# Mutating an antibody Fv against VapD

The target is the conserved region of virulence-associated protein D (VapD) from Coriobacteriia.

Target sequence: MIRPARSIRHHKAVNFDLRTNELRKAFGEPGRRKAYRQIGAFLSEHGFEHRQGSGYRSTSALTDLEAIVLASRLYETHEWLLDCTSTFDVTNIGEEYDMDAIVRRHARRLRQRSCI

Starting antibody Fv: VH: EVQLQESGPSLVKPSQTLSLTCSVTGDSIEDYYWSWIRKFPGNKLEYMGYIFDEDLLFYHPSLKSRISITRDTSKNQYYLQLNSVTTEDTATYYCARSSMDYWGQGTSVTVSS VL: DIVLTQSPATLSVTPGDSVSLSCRASQSVLFLLHWYQQKSHESPRLLIKYATNSESGIPSRFSGSGSGTDFTLSINSVETEDFGMYFCQQAFDNPKTFGGGTKLEIK

Folding the sequences together gives this model.
Amino acid sequence: MIRPARSIRHHKAVNFDLRTNELRKAFGEPGRRKAYRQIGAFLSEHGFEHRQGSGYRSTSALTDLEAIVLASRLYETHEWLLDCTSTFDVTNIGEEYDMDAIVRRHARRLRQRSCI
Amino acid sequence: EVQLQESGPSLVKPSQTLSLTCSVTGDSIEDYYWSWIRKFPGNKLEYMGYIFDEDLLFYHPSLKSRISITRDTSKNQYYLQLNSVTTEDTATYYCARSSMDYWGQGTSVTVSS
Amino acid sequence: DIVLTQSPATLSVTPGDSVSLSCRASQSVLFLLHWYQQKSHESPRLLIKYATNSESGIPSRFSGSGSGTDFTLSINSVETEDFGMYFCQQAFDNPKTFGGGTKLEIK
């Protein structure tokens, strides 16, 4: 039976680390770069955008089930992940603030008041 | 600005191989999925398949026995081959980045005796 | 294959009317549903990605809603340039599939 109260949505952050020795066995010497590119391409095609390093953020708010389904599909299409992943984390993103924009706007207001 | 342009024959005889080229400018093809889509008479769109690289590609099951999608990163091009064509393969063929934000202008291909 | 059923097949309207176009999937596609406009002799143009996210440069009168199996493209106050074909497309499962389209035409 479907659980209707499971509609709670959050933007998701994805972070992963791969096992270098296992990647070398699976893909050879250039394989680490190829492996990260394949995962990054999958995430980008499935509603995630790159942030930094191997960190990704969903462009839409997702339910936990949607995130699990997408992660499962990633593993199904990239079976080498079963042997080569050291961590693969999905976390809910709370409130995010663009602190650079906020601080710049606030600093401009402070300068104007100081000039008065 | 990313631009895609299809090129290839506009007329192909039954049982022959249809070969199309997509030339991409404005960005490297290495970091994206690249697709082939076709539009049949009557406005039906069919997704034919994609390539990311030689180890990560997909072909529509109905075409799997006769389709090949390849790429050449040094030319920044990717290719469609469709073997053993019939009149049912008459369509406008599009290349597109798989996020579907950039499409070629399309090339009309007629399969006829 | 996931079947997308678009309705109505044709929608005749006067400029200034507001309209809704339906796309129904044969199984859940989560949020991985995109909307395209295609005018005569042009390539498809991406309007809405991931069910609700407007592509850069798309007029604000276009909006998308829905998730799972039922999706809607809304056009608030249709303009003469909006007439043409509209397609939905799911990106959840391979093969990716398109709906049969809705033709938006002048009444």

All structures and changes in binding described here come from computation, not experiment.

## Candidate 1

What happens with H:p.Ser99Pro in CDR-H3 and L:p.Phe92Leu in CDR-L3? Predicted affinity rises, and this candidate becomes the baseline.

H: and L: mark the antibody's heavy and light chains, each numbered sequentially; unprefixed residues are the target's. L:Phe92 packs against Val69 and Arg73, whereas leucine only brushes them, along with His46 and Leu70. H:Pro99 grazes Glu45, as serine does. Proline may stiffen the loop, but the contacts do not explain the gain.

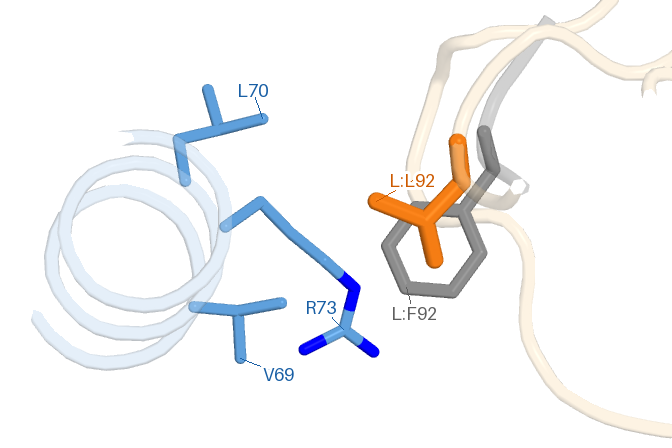
L:p.Phe92Leu near Val69, Leu70 and Arg73, with the old side chain gray, the new one orange and target residues blue. Each close-up shows one of several predicted models, with close polar atoms joined by dashes; the text follows the consensus of the predictions, so the two can differ.

## Candidate 2

How do H:p.Ser98Pro in CDR-H3 and L:p.Leu92Tyr fare? They are predicted to destabilize the complex, so the baseline stays.

Tyrosine restores aromatic packing on Val69 and Arg73, while H:Pro98, like serine, hardly reaches Glu45. Elsewhere, H:Glu30 loses its salt bridge to Arg33. The ring may be unwelcome, or this proline may strain the loop.

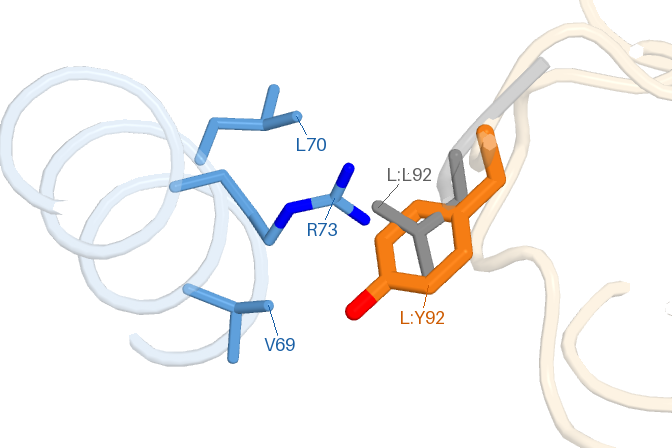
L:p.Leu92Tyr beside Val69, Leu70 and Arg73.

## Candidate 3

What follows from H:p.Glu30Ser in CDR-H1, H:p.Ser98Asp, L:p.Leu32Ser in CDR-L1 and L:p.Asp93Trp in CDR-L3? Predicted affinity falls sharply, and all are discarded.

H:Ser30 gives up salt bridges to Arg33 and Arg37, and L:Trp93 trades the bridge to Arg73 for packing on it and Val69. L:Ser32 is too short to cover His46 as leucine does. H:Asp98 brings negative charge close to Glu45, plausibly a costly repulsion, even though L:Lys96 gains a salt bridge there.

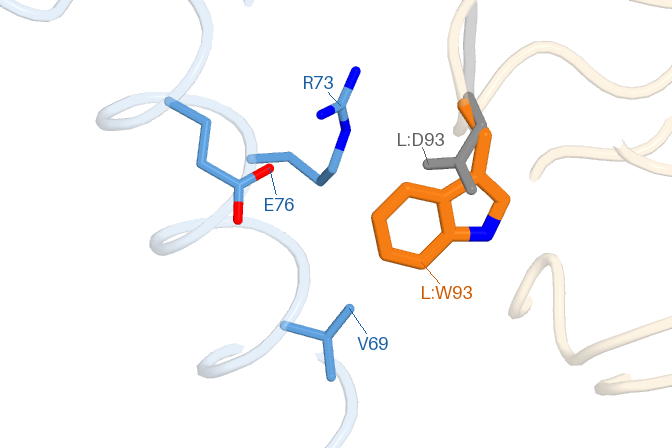
L:p.Asp93Trp with Val69, Arg73 and Glu76.

## Candidate 4

What if H:p.Tyr33Phe in CDR-H1 accompanies the reversion H:p.Pro99Ser? Predicted affinity falls, leaving the baseline unchanged.

Without its hydroxyl, the ring stays on Ala41 but exchanges Phe42 for Glu45. H:Ser99 loses proline's light touch on Glu45. The result fits a useful role for proline, although the missing hydroxyl could equally be responsible.

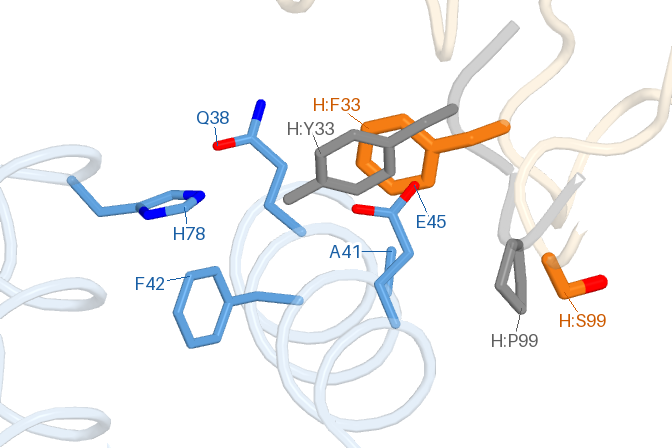
H:p.Tyr33Phe and H:p.Pro99Ser among Gln38, Ala41, Phe42, Glu45 and His78.

## Candidate 5

What does H:p.Glu30Thr do alone? Predicted affinity holds roughly steady, and the baseline keeps glutamate.

Salt bridges to Arg33 and Arg37 disappear, as does a backbone hydrogen bond to Arg37, which threonine merely skims. These bonds seem to contribute little, perhaps because water competes well for exposed charges.

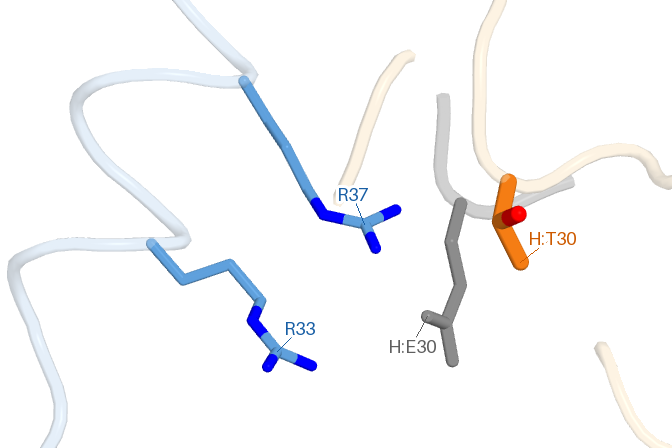
H:p.Glu30Thr near Arg33 and Arg37.

## Candidate 6

Does L:p.Ala91Thr in CDR-L3 make a difference? The modelled complex is about as stable as before, and the mutation is not adopted.

Alanine scarcely meets His46, whereas the threonine variant forms a backbone hydrogen bond with it. The bridge from H:Glu30 to Arg33 also lapses. An extra hydrogen bond need not bring a net gain.

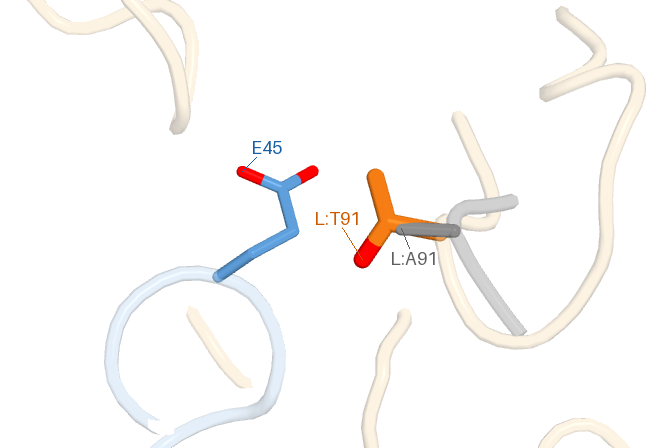
L:p.Ala91Thr beside Glu45.

## Candidate 7

Where do H:p.Tyr33Trp and, in CDR-L2, L:p.Asn53Ser lead? The pair is predicted to destabilize the complex and is dropped.

Tryptophan keeps Ala41 but swaps Phe42 for Ser44, and L:Ser53 turns a faint contact with Ser60 into a hydrogen bond. H:Asp53 gains a salt bridge to Arg37 while H:Asp31 loses one, and H:Phe52 leaves Gln38. The larger ring may be unsettling its neighbors on this helix.

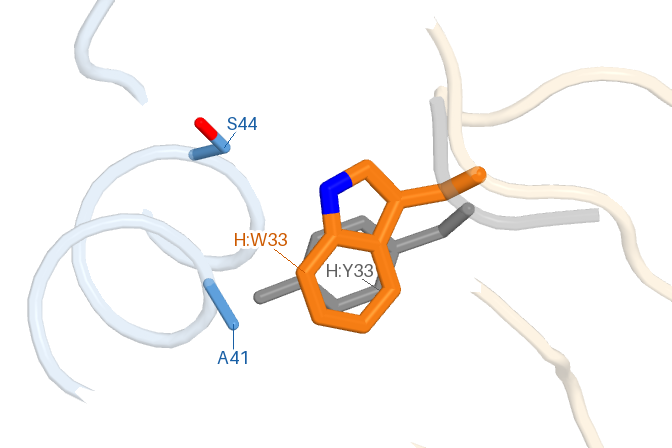
H:p.Tyr33Trp with Ala41 and Ser44, the old binder laid onto the new pose.

## Candidate 8

What comes of H:p.Asp53Ser and H:p.Leu56Gln in CDR-H2, together with H:p.Pro99Met and, in CDR-L1, L:p.Leu30Arg? Predicted affinity falls steeply, so none is retained.

The candidate cannot be placed reliably on the target, so only its old contacts can guide us. H:Asp53 hydrogen-bonds to Gln38, H:Leu56 rests on Gln38 and His78, and L:Leu30 covers Glu66, Val69 and Leu70. Replacing both leucines with polar side chains plausibly sacrifices useful nonpolar burial.

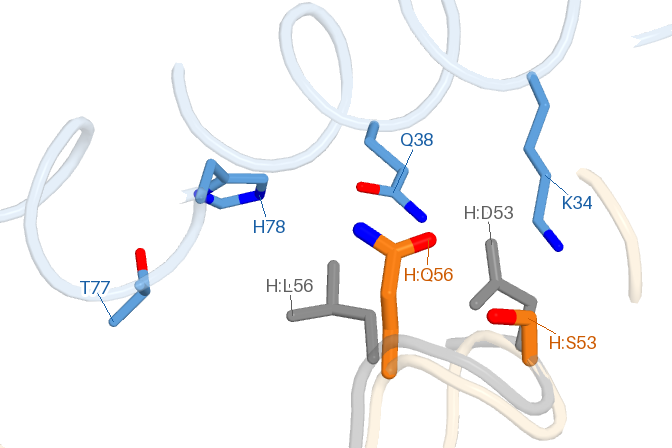
H:p.Leu56Gln and H:p.Asp53Ser laid onto the baseline's pose, with Lys34, Gln38, Thr77 and His78.

## Candidate 9

What is the effect of L:p.Leu32Tyr by itself? It is predicted to destabilize the complex, and leucine remains.

Tyrosine preserves the packing on His46 and adds a hydrogen bond to its backbone. However, L:Leu30 and L:Phe31 both lose Leu70. The bulky ring probably buys its bond at the expense of the neighboring hydrophobic contacts.

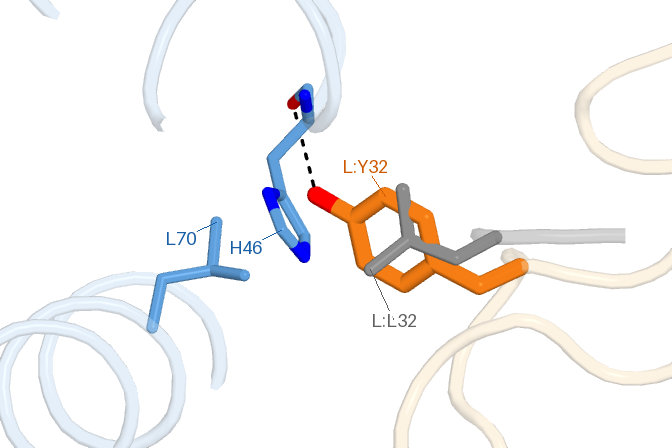
L:p.Leu32Tyr with His46 and Leu70.

## Candidate 10

Suppose CDR-H2 takes H:p.Phe52Ser, H:p.Asp55Ser and H:p.Leu56Ser, alongside L:p.Leu32His: what then? Predicted affinity falls, and the baseline stands.

H:Phe52 lies across Arg37, Gln38 and Ala41, but serine only grazes Ala41. H:Ser55 exchanges a salt bridge to Lys34 for a hydrogen bond to Gln38, and H:Ser56 loses leucine's packing. L:His32 reaches Leu70 as well as His46, which apparently cannot make up for the stripped-down CDR-H2.

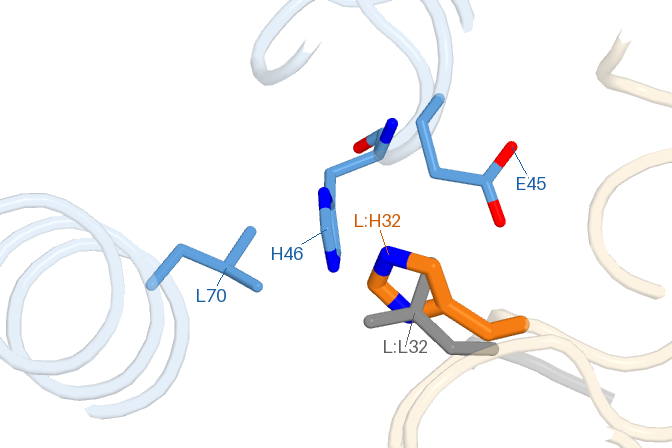
L:p.Leu32His among Glu45, His46 and Leu70.

## Candidate 11

And H:p.Phe52Leu on its own? Predicted affinity rises, making this the new baseline.

Leucine still packs on Gln38 and Ala41 but releases Arg37, against which H:Glu30 now settles while losing its bridge to Arg33. A branched aliphatic side chain may fit this helix more comfortably than a flat ring, while supplying nonpolar surface that serine lacks.

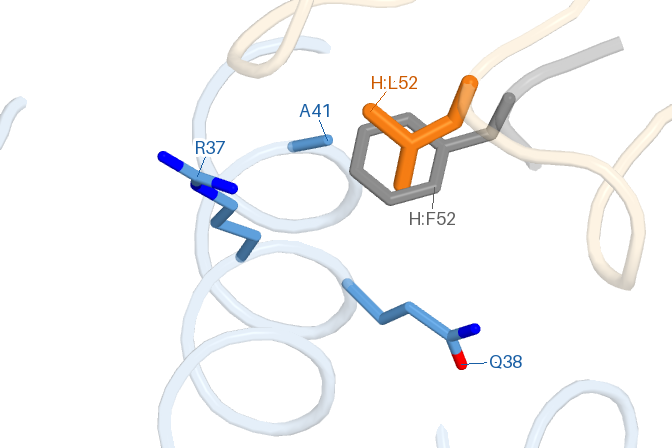
H:p.Phe52Leu with Arg37, Gln38 and Ala41.

## Candidate 12

How does the complex respond to H:p.Tyr33His, H:p.Asp55Glu, H:p.Leu56Ile and H:p.Pro99Gly? They are predicted to destabilize it greatly and are set aside.

H:His33 adds a hydrogen bond to Glu45, and H:Glu55 preserves the bridge to Lys34. Yet H:Ile56 loses His78, and H:Gly99 has no lasting target contact. H:Glu30 also gives up packing and a salt bridge with Arg37, and H:Leu52 leaves Gln38. Glycine's flexibility and isoleucine's different branching may together loosen the fit.

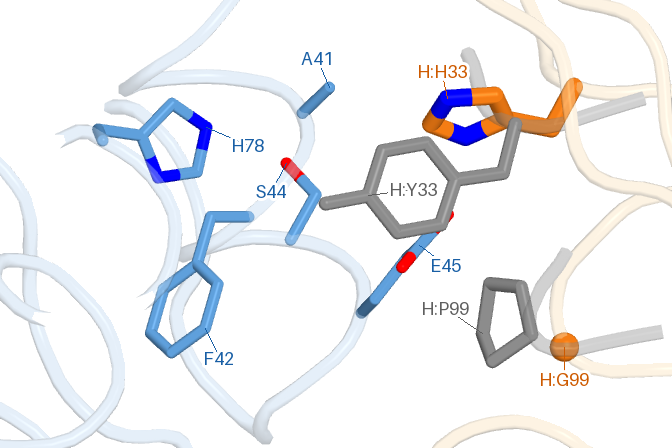
H:p.Tyr33His and H:p.Pro99Gly with Ala41, Phe42, Ser44, Glu45 and His78.

## Candidate 13

What about H:p.Asp31Glu in CDR-H1? Predicted affinity is essentially unchanged, so aspartate stays.

Both acids form a salt bridge with Arg37. The long, flexible arginine can presumably meet a carboxylate at either distance.

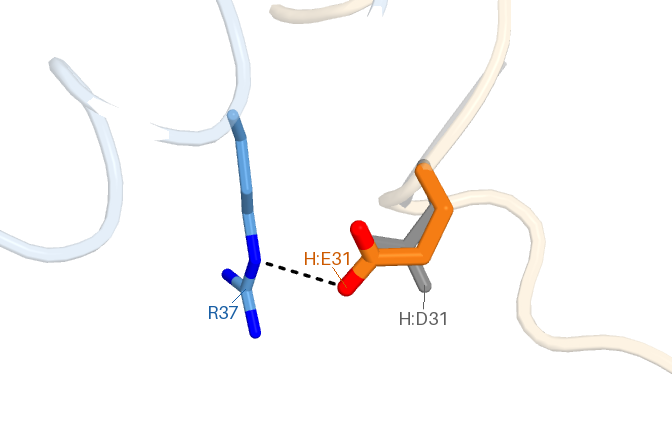
H:p.Asp31Glu beside Arg37.

## Candidate 14

What results from H:p.Met100Gly and H:p.Asp101Gly in CDR-H3, combined with L:p.Asn53Gln and L:p.Ala91Val? The set is predicted to stabilize the complex and becomes the baseline.

L:Gln53 retains asparagine's hydrogen bonds to Ser60 and the Thr59 backbone, and its extra reach adds packing and further hydrogen bonding with Thr59. L:Val91 makes a backbone hydrogen bond to His46, though that brought no gain with threonine.

Neither CDR-H3 position holds the target before or after. The glycines may instead let the loop relax: H:Pro99 now packs on Ser44 and Glu45, and L:Tyr50 bonds to the Glu45 backbone, while H:Ser98 loses a hydrogen bond to Glu45. No single mutation can take the credit.

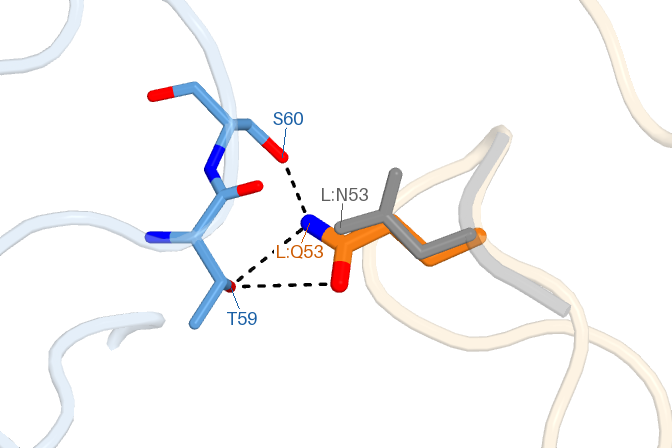
L:p.Asn53Gln with Thr59 and Ser60.

## Candidate 15

What do H:p.Leu52Ser, H:p.Asp53Gln, L:p.Leu30Met and L:p.Gln53Arg do together? Predicted affinity falls, and none is carried forward.

Serine again gives up packing on Gln38 and Ala41. H:Gln53 rests on Gln38 but loses aspartate's hydrogen bond to it and contact with Lys34. L:Arg53 stays on Thr59 but lets go of Ser60. L:Met30 preserves leucine's contacts, so the other mutations are likelier causes.

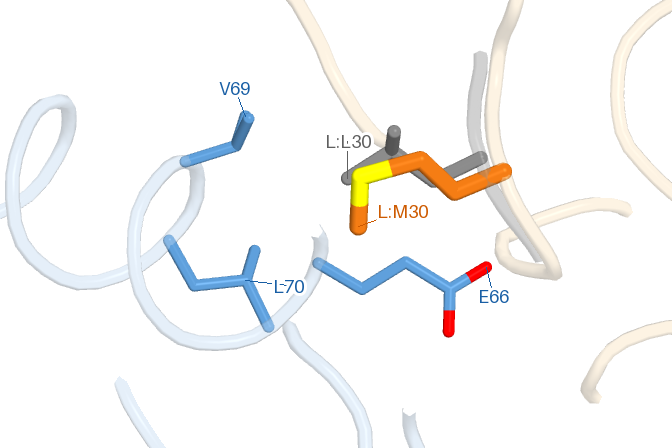
L:p.Leu30Met with Glu66, Val69 and Leu70.

## Candidate 16

What happens when H:p.Pro99Ser is paired with L:p.Leu30Lys? A large fall in affinity is predicted, and the baseline is kept.

The antibody shifts on the target. L:Lys30 retains only Val69, and H:Ser99 keeps Glu45 but loses Ser44. L:Phe31 leaves Leu62, L:Leu32 leaves His46, and L:Tyr50 loses its bond to the Ser44 backbone. As with arginine earlier, a charge at L:30 may suit the hydrophobic patch poorly despite nearby Glu66, but both candidates also remove H:Pro99.

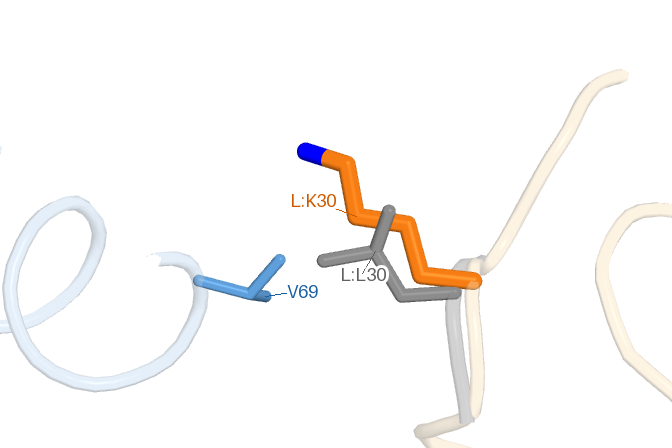
L:p.Leu30Lys with Val69, the old binder laid onto the new pose.

## What the target asks of a binder

Candidate 14 is the best overall, with a confidently modelled interface and far higher predicted affinity than the start. It carries H:p.Phe52Leu, H:p.Ser99Pro, H:p.Met100Gly, H:p.Asp101Gly, L:p.Asn53Gln, L:p.Ala91Val and L:p.Phe92Leu.

Final antibody Fv: VH: EVQLQESGPSLVKPSQTLSLTCSVTGDSIEDYYWSWIRKFPGNKLEYMGYILDEDLLFYHPSLKSRISITRDTSKNQYYLQLNSVTTEDTATYYCARSPGGYWGQGTSVTVSS VL: DIVLTQSPATLSVTPGDSVSLSCRASQSVLFLLHWYQQKSHESPRLLIKYATQSESGIPSRFSGSGSGTDFTLSINSVETEDFGMYFCQQVLDNPKTFGGGTKLEIK

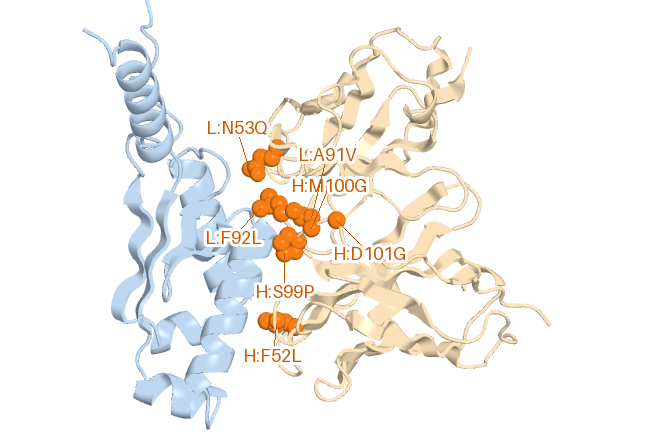
The final complex, with the target pale blue, the binder pale orange and side chains that differ from the start as orange spheres.

The predictions favor nonpolar side chains of fitting size on the target's helices. The clearest evidence is for leucine over phenylalanine at H:52, against Gln38 and Ala41, and leucine over tyrosine at L:32, against His46. Combined mutations also support H:Tyr33 on Ala41, H:Leu56 on Gln38 and His78, H:Pro99 followed by glycines near Ser44 and Glu45, and L:Leu30 on Val69 and Leu70, beside the unvaried L:Phe31.

Polar partners complete the modelled interface: L:Tyr50 bonds to the backbone of Ser44, Glu45 and Gly47, and L:Gln53 to Thr59 and Ser60. Acids at H:31, H:55 and L:93 meet Arg37, Lys34 and Arg73, and L:Lys96 meets Glu45, although the acid at H:30 appears dispensable.

The predictions disfavor extra bulk at L:32 and, less certainly because other mutations came with them, serine at H:52, positive charge at L:30, an acid at H:98 facing Glu45, and replacing H:Tyr33 or H:Pro99.